# Substitutions in a minibinder against a PPOX class enzyme

The surface covered by this 80-residue helical minibinder consisted of a helix, the loop leading into it and neighbouring strands, with hydrophobic and charged side chains close together. It belonged to a PPOX class probable F420-dependent enzyme from Rhodobacterales.

Target sequence, possibly one domain of the enzyme: MINKFTRDLIEHWHLGFVASADAEGNPNVSPKGSFVVHDDTTISFAEMRSPDTLANIAVRPQVEVNFVDILTRRGVLIKGEAHFVAREDARYPTLRPLYTNRWPELEPMFTGFVVIKVTDCKPLATPSYDMGVTSEDLCTKWAQRVRDITIVHKQEELQAC

Starting binder: HLDYNSPEGKAMQAKIKAIEAEFARVMEENAKLLTQEELIAFFNGFAAIVDEWDNGGDLEEIYAQLEALLAEQEAVIAQK

Backbone model:
Amino acid sequence: MINKFTRDLIEHWHLGFVASADAEGNPNVSPKGSFVVHDDTTISFAEMRSPDTLANIAVRPQVEVNFVDILTRRGVLIKGEAHFVAREDARYPTLRPLYTNRWPELEPMFTGFVVIKVTDCKPLATPSYDMGVTSEDLCTKWAQRVRDITIVHKQEELQAC
Amino acid sequence: HLDYNSPEGKAMQAKIKAIEAEFARVMEENAKLLTQEELIAFFNGFAAIVDEWDNGGDLEEIYAQLEALLAEQEAVIAQK
Repeated sequence: MINKFTRDLIEHWHLGFVASADAEGNPNVSPKGSFVVHDDTTISFAEMRSPDTLANIAVRPQVEVNFVDILTRRGVLIKGEAHFVAREDARYPTLRPLYTNRWPELEPMFTGFVVIKVTDCKPLATPSYDMGVTSEDLCTKWAQRVRDITIVHKQEELQAC
Repeated sequence: HLDYNSPEGKAMQAKIKAIEAEFARVMEENAKLLTQEELIAFFNGFAAIVDEWDNGGDLEEIYAQLEALLAEQEAVIAQK
């Protein structure tokens, strides 16, 4: 289900956009930055003060997560069912080291972990690939765009004085 | 196999809870010695056994599986 491309994408970028919905179907999207891939059907993230996401998965466990490489514009949409592992859960102390070994500085902010059982994975890609653009072309282009944006931010800071 | 509600089944479940707690304690105390791959493998093994317990599995088999997992954990740690 989770293949090597998807695992590498998650492990290199970490940032995922988690979509959930309340009982009435109102959507919520929350960015999360501390994902762990457990196996081909299981990912998790550390929960740090996202009460809307927790409230939603308690009543509707179905979630979707979007991961994107912003340079190559390739990504994945993951569908799954989420559950929350609170500090009091017997599994909490076995999950915690997976995060504290990688992000020890984040531990004071953890309220628990959201574990997602993956039910489907769908690749995402910019339409540019259909026209023969290579990932190297896109990476070069979008890396330059990031540098250009950084220059604009510095110019705005100087003018704001 | 033991009935979960019998005196023997309840006693076995108490043993399972005790070894579950020991596994978690050893994991937390020695996590820095383990690779990310080892941590994931131990968590996945632990979670699968707990899922069997939640689904009414054979208590003697569950205890034996946790005991073996703890022994493997301790053996891996001893090699560090």

Every structure and every effect on binding described here was computed, not measured. Each mutant was made from, and compared with, the best design up to that point, called the reference.

## E28I

Glu28, in the binder's first helix, rested against target Pro93 and formed a salt bridge with Arg96. Should E28I be adopted, the prediction ran, the target would be held far more weakly. The mutant could not be placed reliably, so its contacts were unknown. A polar side chain may have suited this site better than a branched hydrophobic one. The starting design remained the reference.

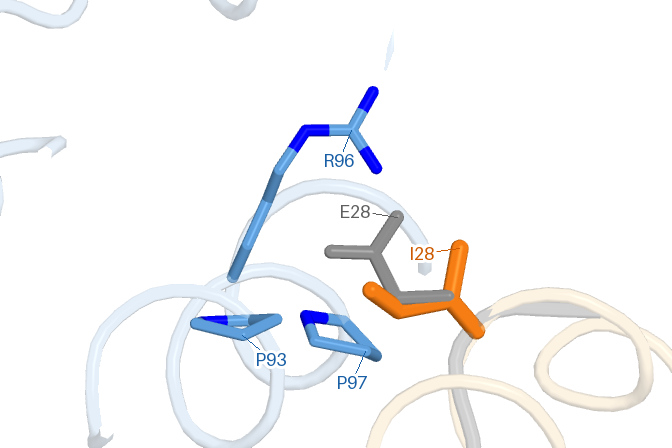
E28I laid onto the earlier pose, with the old side chain in gray, the new one in orange and target Pro93, Arg96 and Pro97 in blue. Each close-up shows one of several predicted models, with close polar atoms joined by dashes; only those that persist from model to model count as bonds in the text.

## E20R, F23D and K32S

In the binder's first helix, Glu20 grazed target Ala90, Phe23 lay against Thr94, and Lys32 had no lasting contact. The predicted binding verdict for E20R, F23D and K32S was steady, and they were not kept.

Arg20 hydrogen-bonded to the target's Ala90 backbone and Thr94, while Asp23 only brushed Thr94 and Ser32 brushed Asn101. Target Arg91 lost binder Phe43 but gained Val50 and a salt bridge from Asp54. The new contacts may have offset the lost aromatic packing.

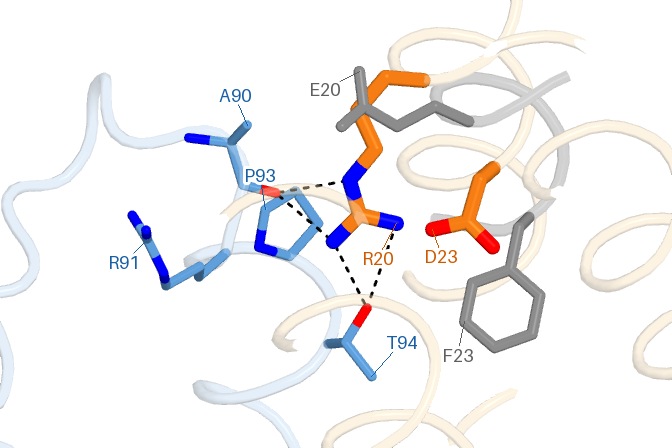
E20R and F23D beside target Ala90, Arg91, Pro93 and Thr94.

## F23N, F43V and N44Q

Binder Phe23 touched target Thr94. In the second helix, Phe43 sat among target His38, Arg91, Thr94 and Leu95, and Asn44 hydrogen-bonded to the His38 backbone. With F23N, F43V and N44Q in place, predicted binding was much weaker than for the reference. No dependable pose emerged. Removing both rings probably stripped away hydrophobic surface, though no single substitution could be blamed.

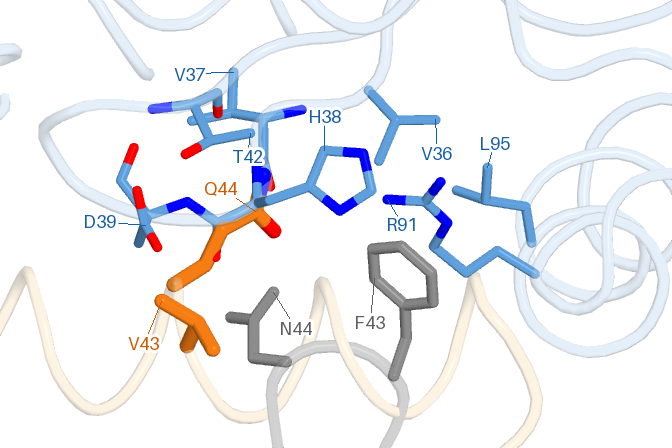
F43V and N44Q laid onto the earlier pose, near target His38, Arg91 and Leu95.

## D54E

Asp54, in the binder's second helix, had no lasting contact with the target. Given D54E, modelled binding rose sharply, and the mutant became the reference.

Glu54 formed a salt bridge with target Arg91, and binder Val50 settled against the same arginine. The extra methylene probably brought the carboxylate within reach, a benefit that appeared to outweigh the nearby negative charge of target Asp89.

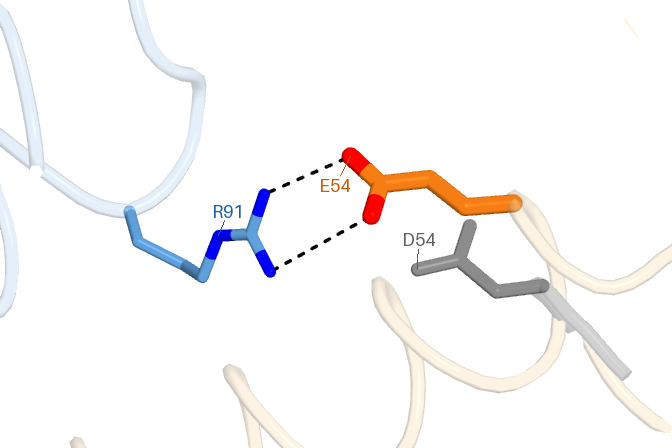
D54E beside target Arg91.

## K32H

Lys32, in the binder's first helix, now skimmed target Asn101. If K32H were made, binding was expected to be comparable. His32 made no persistent contact, and binder Gln36 lost a hydrogen bond to the backbone of target Leu98. Position 32 seemed to contribute little, and lysine stayed.

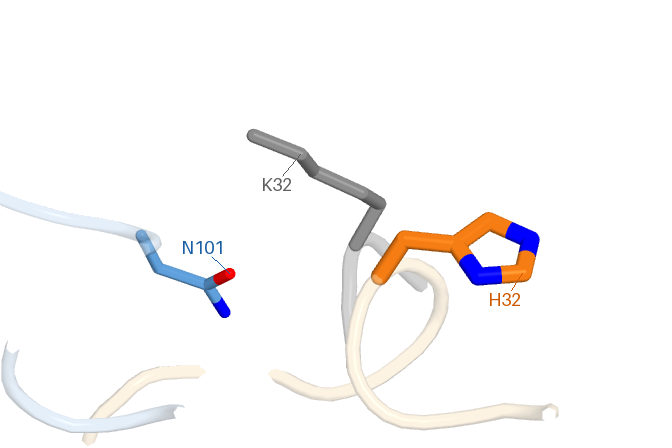
K32H beside target Asn101.

## E20Q, F43Y and I62V

Binder Glu20 lay against target Ala90, and Phe43 against His38, Arg91, Thr94 and Leu95. Ile62, in the binder's third helix, had no steady target partner. Upon E20Q, F43Y and I62V, the complex was predicted to form more readily, and all three were carried forward.

Tyr43 touched target Leu98 in place of Arg91 and kept its other partners, while binder Asn44 regained its hydrogen bond to the His38 backbone. Gln20 only grazed target Ala90, and Val62 stayed out of contact. Tyrosine, which retains the ring and adds a hydroxyl, was a plausible source of the gain but was not tested alone.

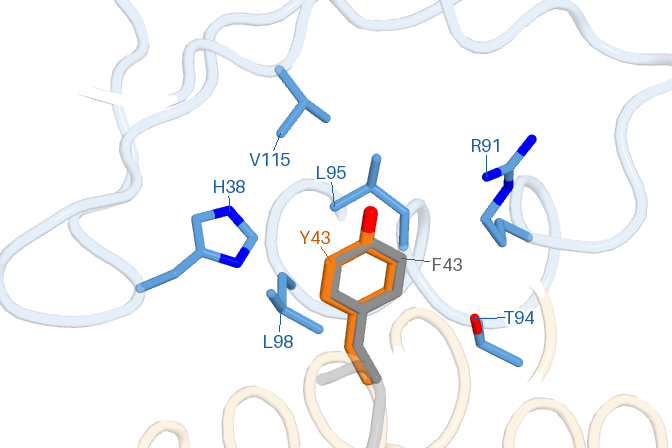
F43Y among target His38, Arg91, Thr94, Leu95, Leu98 and Val115.

## M27R, D51E and A75E

Met27 in the binder's first helix touched target Thr94, Asp51 in the second formed a salt bridge with Arg91, and Ala75 in the third had no lasting contact. Should M27R, D51E and A75E be adopted, the target was expected to be held far more weakly. No binding mode could be trusted. Putting a charge where methionine had packed was one possible cause, inseparable from the other changes.

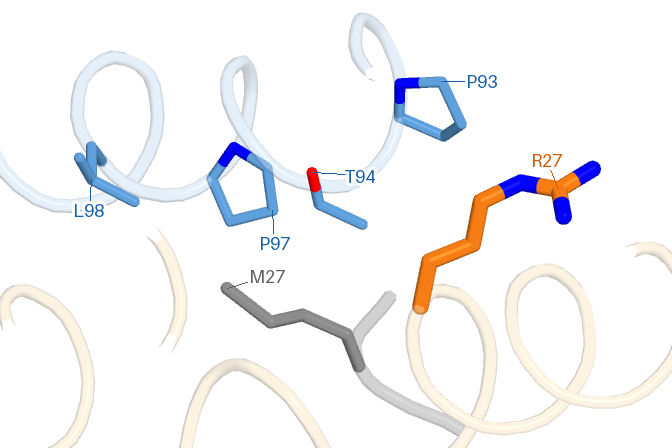
M27R laid onto the earlier pose, near target Pro93, Thr94, Pro97 and Leu98.

## I40Y, N44L and F46W

Along the binder's second helix, Ile40 touched target Val36, His38 and Leu98; Asn44 hydrogen-bonded to the backbone and side chain of His38; and Phe46 covered Ala90, Arg91 and Thr94. The computed binding verdict for I40Y, N44L and F46W was greatly worsened.

Leu44 lost hold of the target, and Tyr40 exchanged target Val36 for Thr42. Trp46 kept target Thr94 and hydrogen-bonded to the Ala90 backbone. Leucine's inability to replace the amide's hydrogen bonds may have mattered, as may the bulk of the new rings.

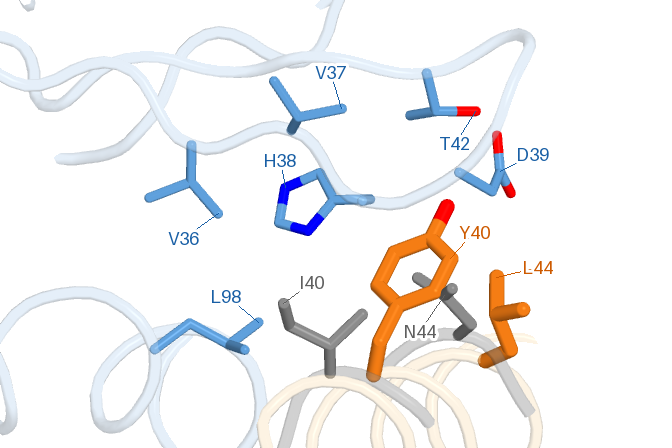
I40Y and N44L near target Val36, His38, Thr42 and Leu98.

## Q36W

Gln36, early in the binder's second helix, hydrogen-bonded to the backbone of target Leu98 and leaned on Arg102. With Q36W in place, modelled binding was weaker than for the reference.

Trp36 reached target Val36, Leu98 and Arg102, but binder Leu39, Ile40 and Tyr43 lost Pro97, Val36 and Leu98, respectively. The large indole probably made room for itself at its neighbours' expense.

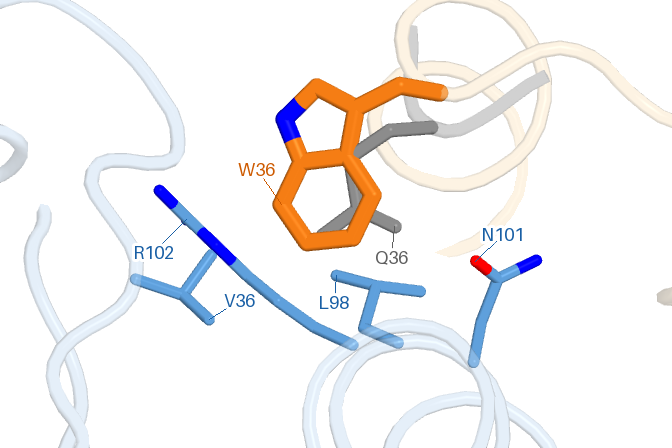
Q36W beside target Val36, Leu98, Asn101 and Arg102.

## F46Q

The ring of binder Phe46 lay over target Ala90, Arg91 and Thr94, where the loop met the helix. Given F46Q, predicted binding dropped. Gln46 still touched Arg91 and Thr94 and added a hydrogen bond to the threonine. That bond apparently did not repay the loss of a broad nonpolar face, perhaps because an amide must give up water to enter an interface.

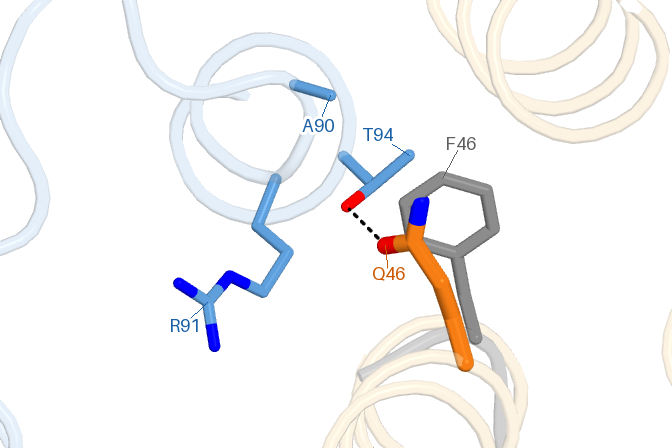
F46Q beside target Ala90, Arg91 and Thr94.

## A24Y, A31E and Y43M

In the binder's first helix, Ala24 touched target Pro93, while Ala31 touched Pro97 and hydrogen-bonded through its backbone to Asn101. Binder Tyr43 sat among target His38, Thr94, Leu95 and Leu98. If A24Y, A31E and Y43M were made, binding was expected to be far poorer. The mutant's placement was uncertain. Larger side chains may have crowded the prolines, or the ring at position 43 may have been missed.

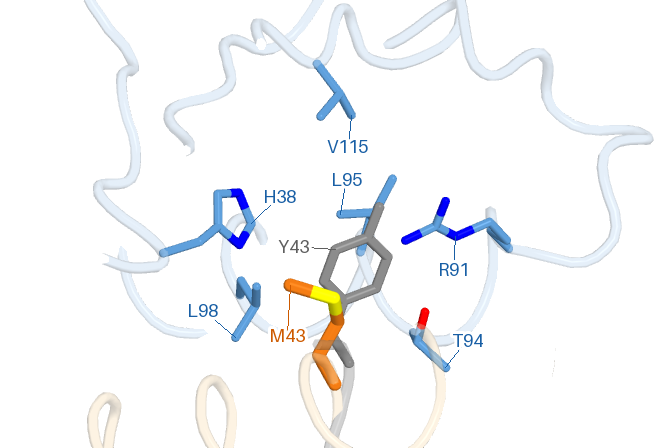
Y43M with target His38, Arg91, Thr94, Leu95, Leu98 and Val115.

## E54L

Binder Glu54 paired with target Arg91 while lying near Asp89. Upon E54L, the complex was predicted to form less readily. Leu54 scarcely reached the arginine, and a salt bridge gained between binder Glu28 and target Arg96 did not compensate. This suggested that attraction to Arg91 was worth more than relief from the like charge of Asp89.

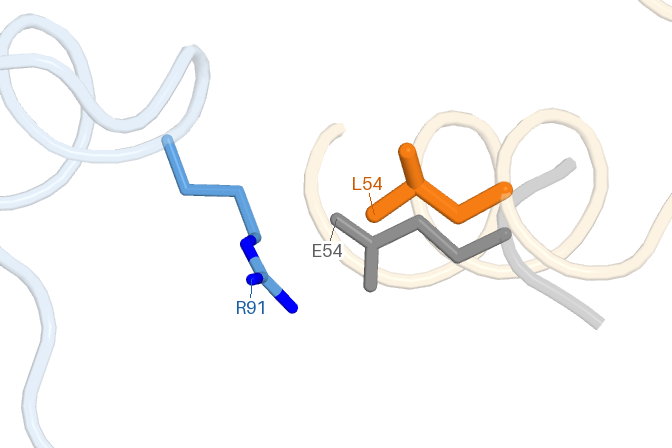
E54L beside target Arg91.

## Q73M

Gln73, in the binder's third helix, made no steady contact with the target. Should Q73M be adopted, the target was predicted to be held more tightly, and this mutant became the reference.

Met73 made no lasting contact either. Binder Glu54 was no longer close to target Asp89, and Phe46 lost target Ala90. The contacts did not clearly explain the gain, which may have arisen within the binder's own fold.

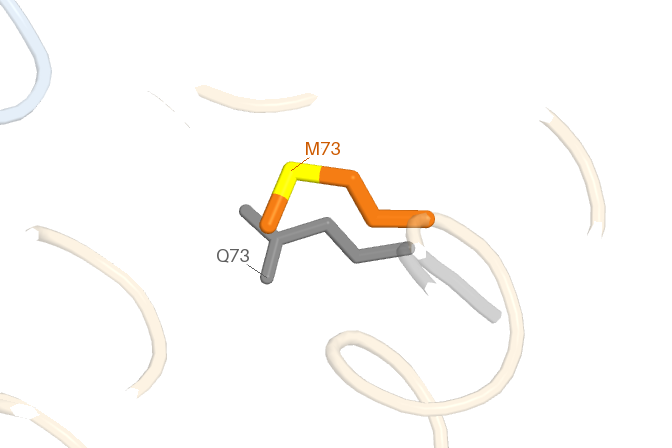
Q73M, with no target residue close enough to be drawn.

## N44Y

Binder Asn44 hydrogen-bonded to both backbone and side chain of His38, in a target strand. The modelled binding verdict for N44Y was much worsened.

Tyr44 lay against target His38 and Asp39 and hydrogen-bonded to Asp39 instead. Binder Glu28, Gln36 and Ile40 also lost contacts with target Pro93, Leu98 and Val36, respectively. The short amide seemed to fit the strand in a way that a long aromatic side chain could not.

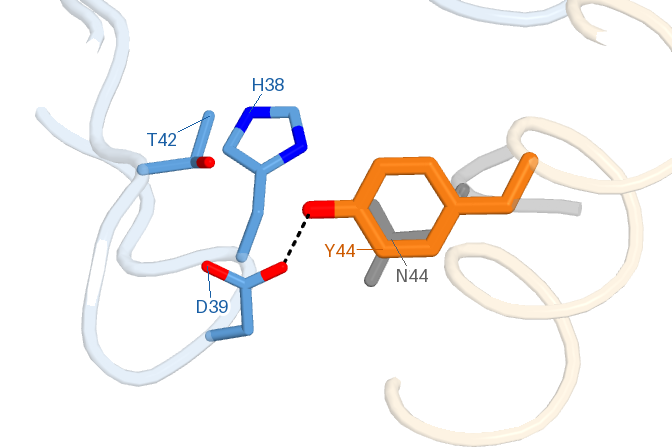
N44Y beside target His38, Asp39 and Thr42.

## A47Y

Ala47, in the binder's second helix, sat against target Arg91. With A47Y in place, computed binding was far weaker than for the reference. Tyr47 kept Arg91 and also reached target His83, so the contacts alone did not explain the loss. The ring may have been too large to sit comfortably beside the arginine.

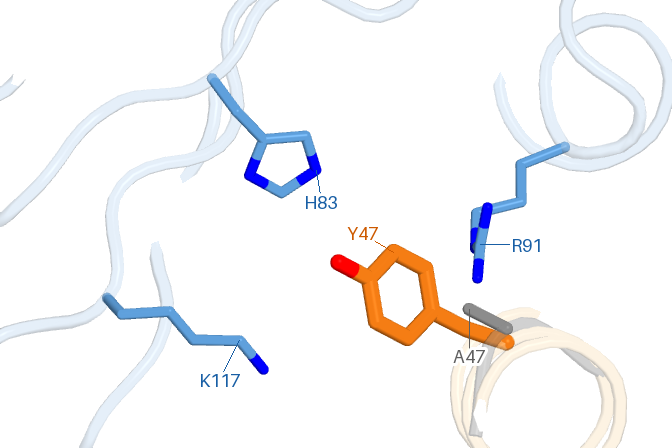
A47Y beside target His83, Arg91 and Lys117.

## L34A, Y43R and A47V

Leu34, in a binder loop, brushed target Asn101. Binder Tyr43 touched target His38, Arg91, Thr94, Leu95 and Leu98, and Ala47 touched Arg91. Given L34A, Y43R and A47V, predicted binding dropped steeply.

Ala34 and Val47 kept the same partners. Arg43 hydrogen-bonded to target His38 but lost Arg91 and Leu98, while binder Asn44 lost its bond to the His38 side chain and Leu39 lost target Pro97. A positive charge probably suited this partly hydrophobic site near Arg91 poorly, although its effect was not isolated.

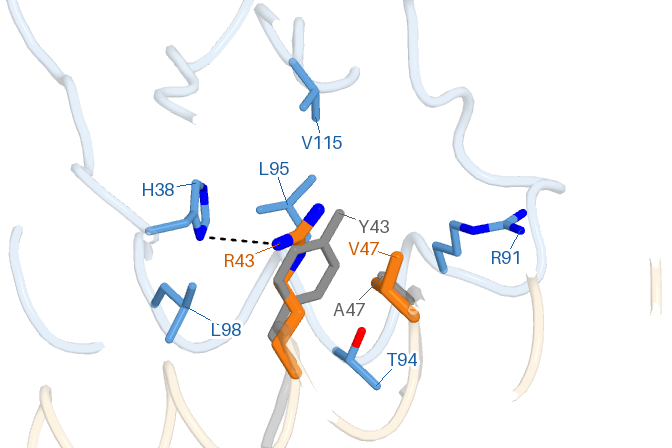
Y43R and A47V near target His38, Arg91, Thr94, Leu95 and Leu98.

## E28Y, Y43L and F46H

Binder Glu28 touched target Pro93, Tyr43 spanned the site between His38 and the target helix, and Phe46 covered Arg91 and Thr94. If E28Y, Y43L and F46H were made, binding was expected to be much poorer. No convincing complex was obtained. Losing the ring at 43 and making 46 more polar may have weakened the central packing, and Tyr28 could also have contributed.

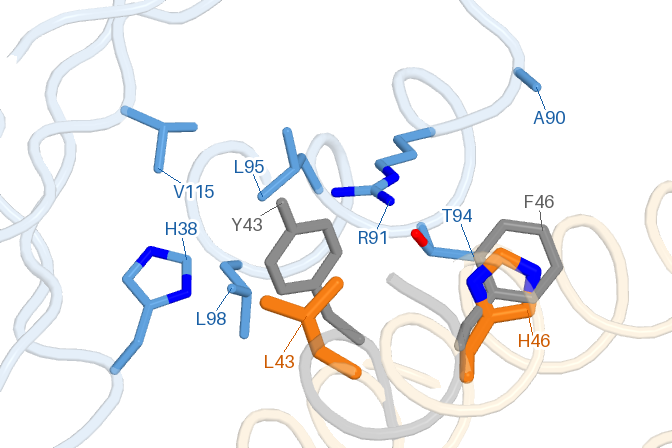
Y43L and F46H laid onto the earlier pose, near target His38, Ala90, Arg91, Thr94, Leu95 and Leu98.

## Q36N

Binder Gln36 hydrogen-bonded to target Asn101 and the Leu98 backbone, and rested on Arg102. Upon Q36N, the complex was predicted to form about as readily, and glutamine stayed.

The shorter Asn36 kept only Arg102, while binder Ala31 gained contact with target Pro97 and a backbone hydrogen bond to Asn101. Either the glutamine's bonds were dispensable or these gains balanced them.

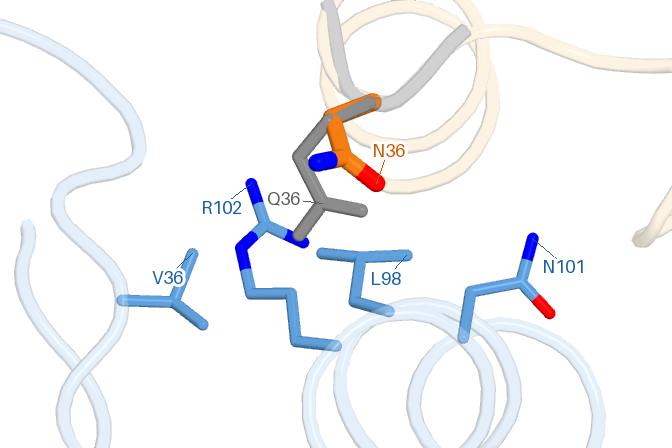
Q36N beside target Val36, Leu98, Asn101 and Arg102.

## The final design: E20Q, F43Y, D54E, I62V and Q73M

The best design was the reference established by Q73M. It had a confidently modelled interface and was predicted to bind far better than the starting binder.

Final binder: HLDYNSPEGKAMQAKIKAIQAEFARVMEENAKLLTQEELIAFYNGFAAIVDEWENGGDLEEVYAQLEALLAEMEAVIAQK

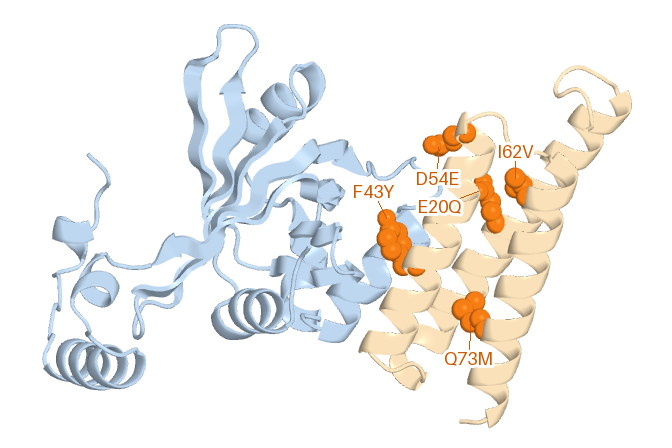
The final complex, with the target in pale blue, the binder in pale orange and side chains that differ from the start as orange spheres.

## What the predictions favored

The binder's second helix carried most of the interface. The predictions favored aromatic residues at 43 and 46, with Tyr43 between target His38 and the helix and Phe46 over Arg91 and Thr94. They also favored a compact amide at 44 for hydrogen bonding to His38, a small residue at 47, and an acid long enough to reach Arg91 at 54. Binder Val50 and Asp51 completed the surroundings of that arginine, and hydrophobic Leu39 and Ile40 covered target Leu98, though none of these was varied alone.

In the first helix, Phe23, Ala24, Met27 and Glu28 lined target Pro93 and Thr94, with glutamate strongly preferred to isoleucine at 28. Binder position 32 tolerated change, 36 accepted either amide, and methionine was favored at 73, outside the interface.

The predictions argued against large rings at 36, 44 and 47, glutamine at 46 and loss of the acid at 54. Less certainly, because the substitutions came in groups, they disfavored non-aromatic residues at 43, arginine at 27 and larger side chains at 24 and 31, opposite the target's prolines.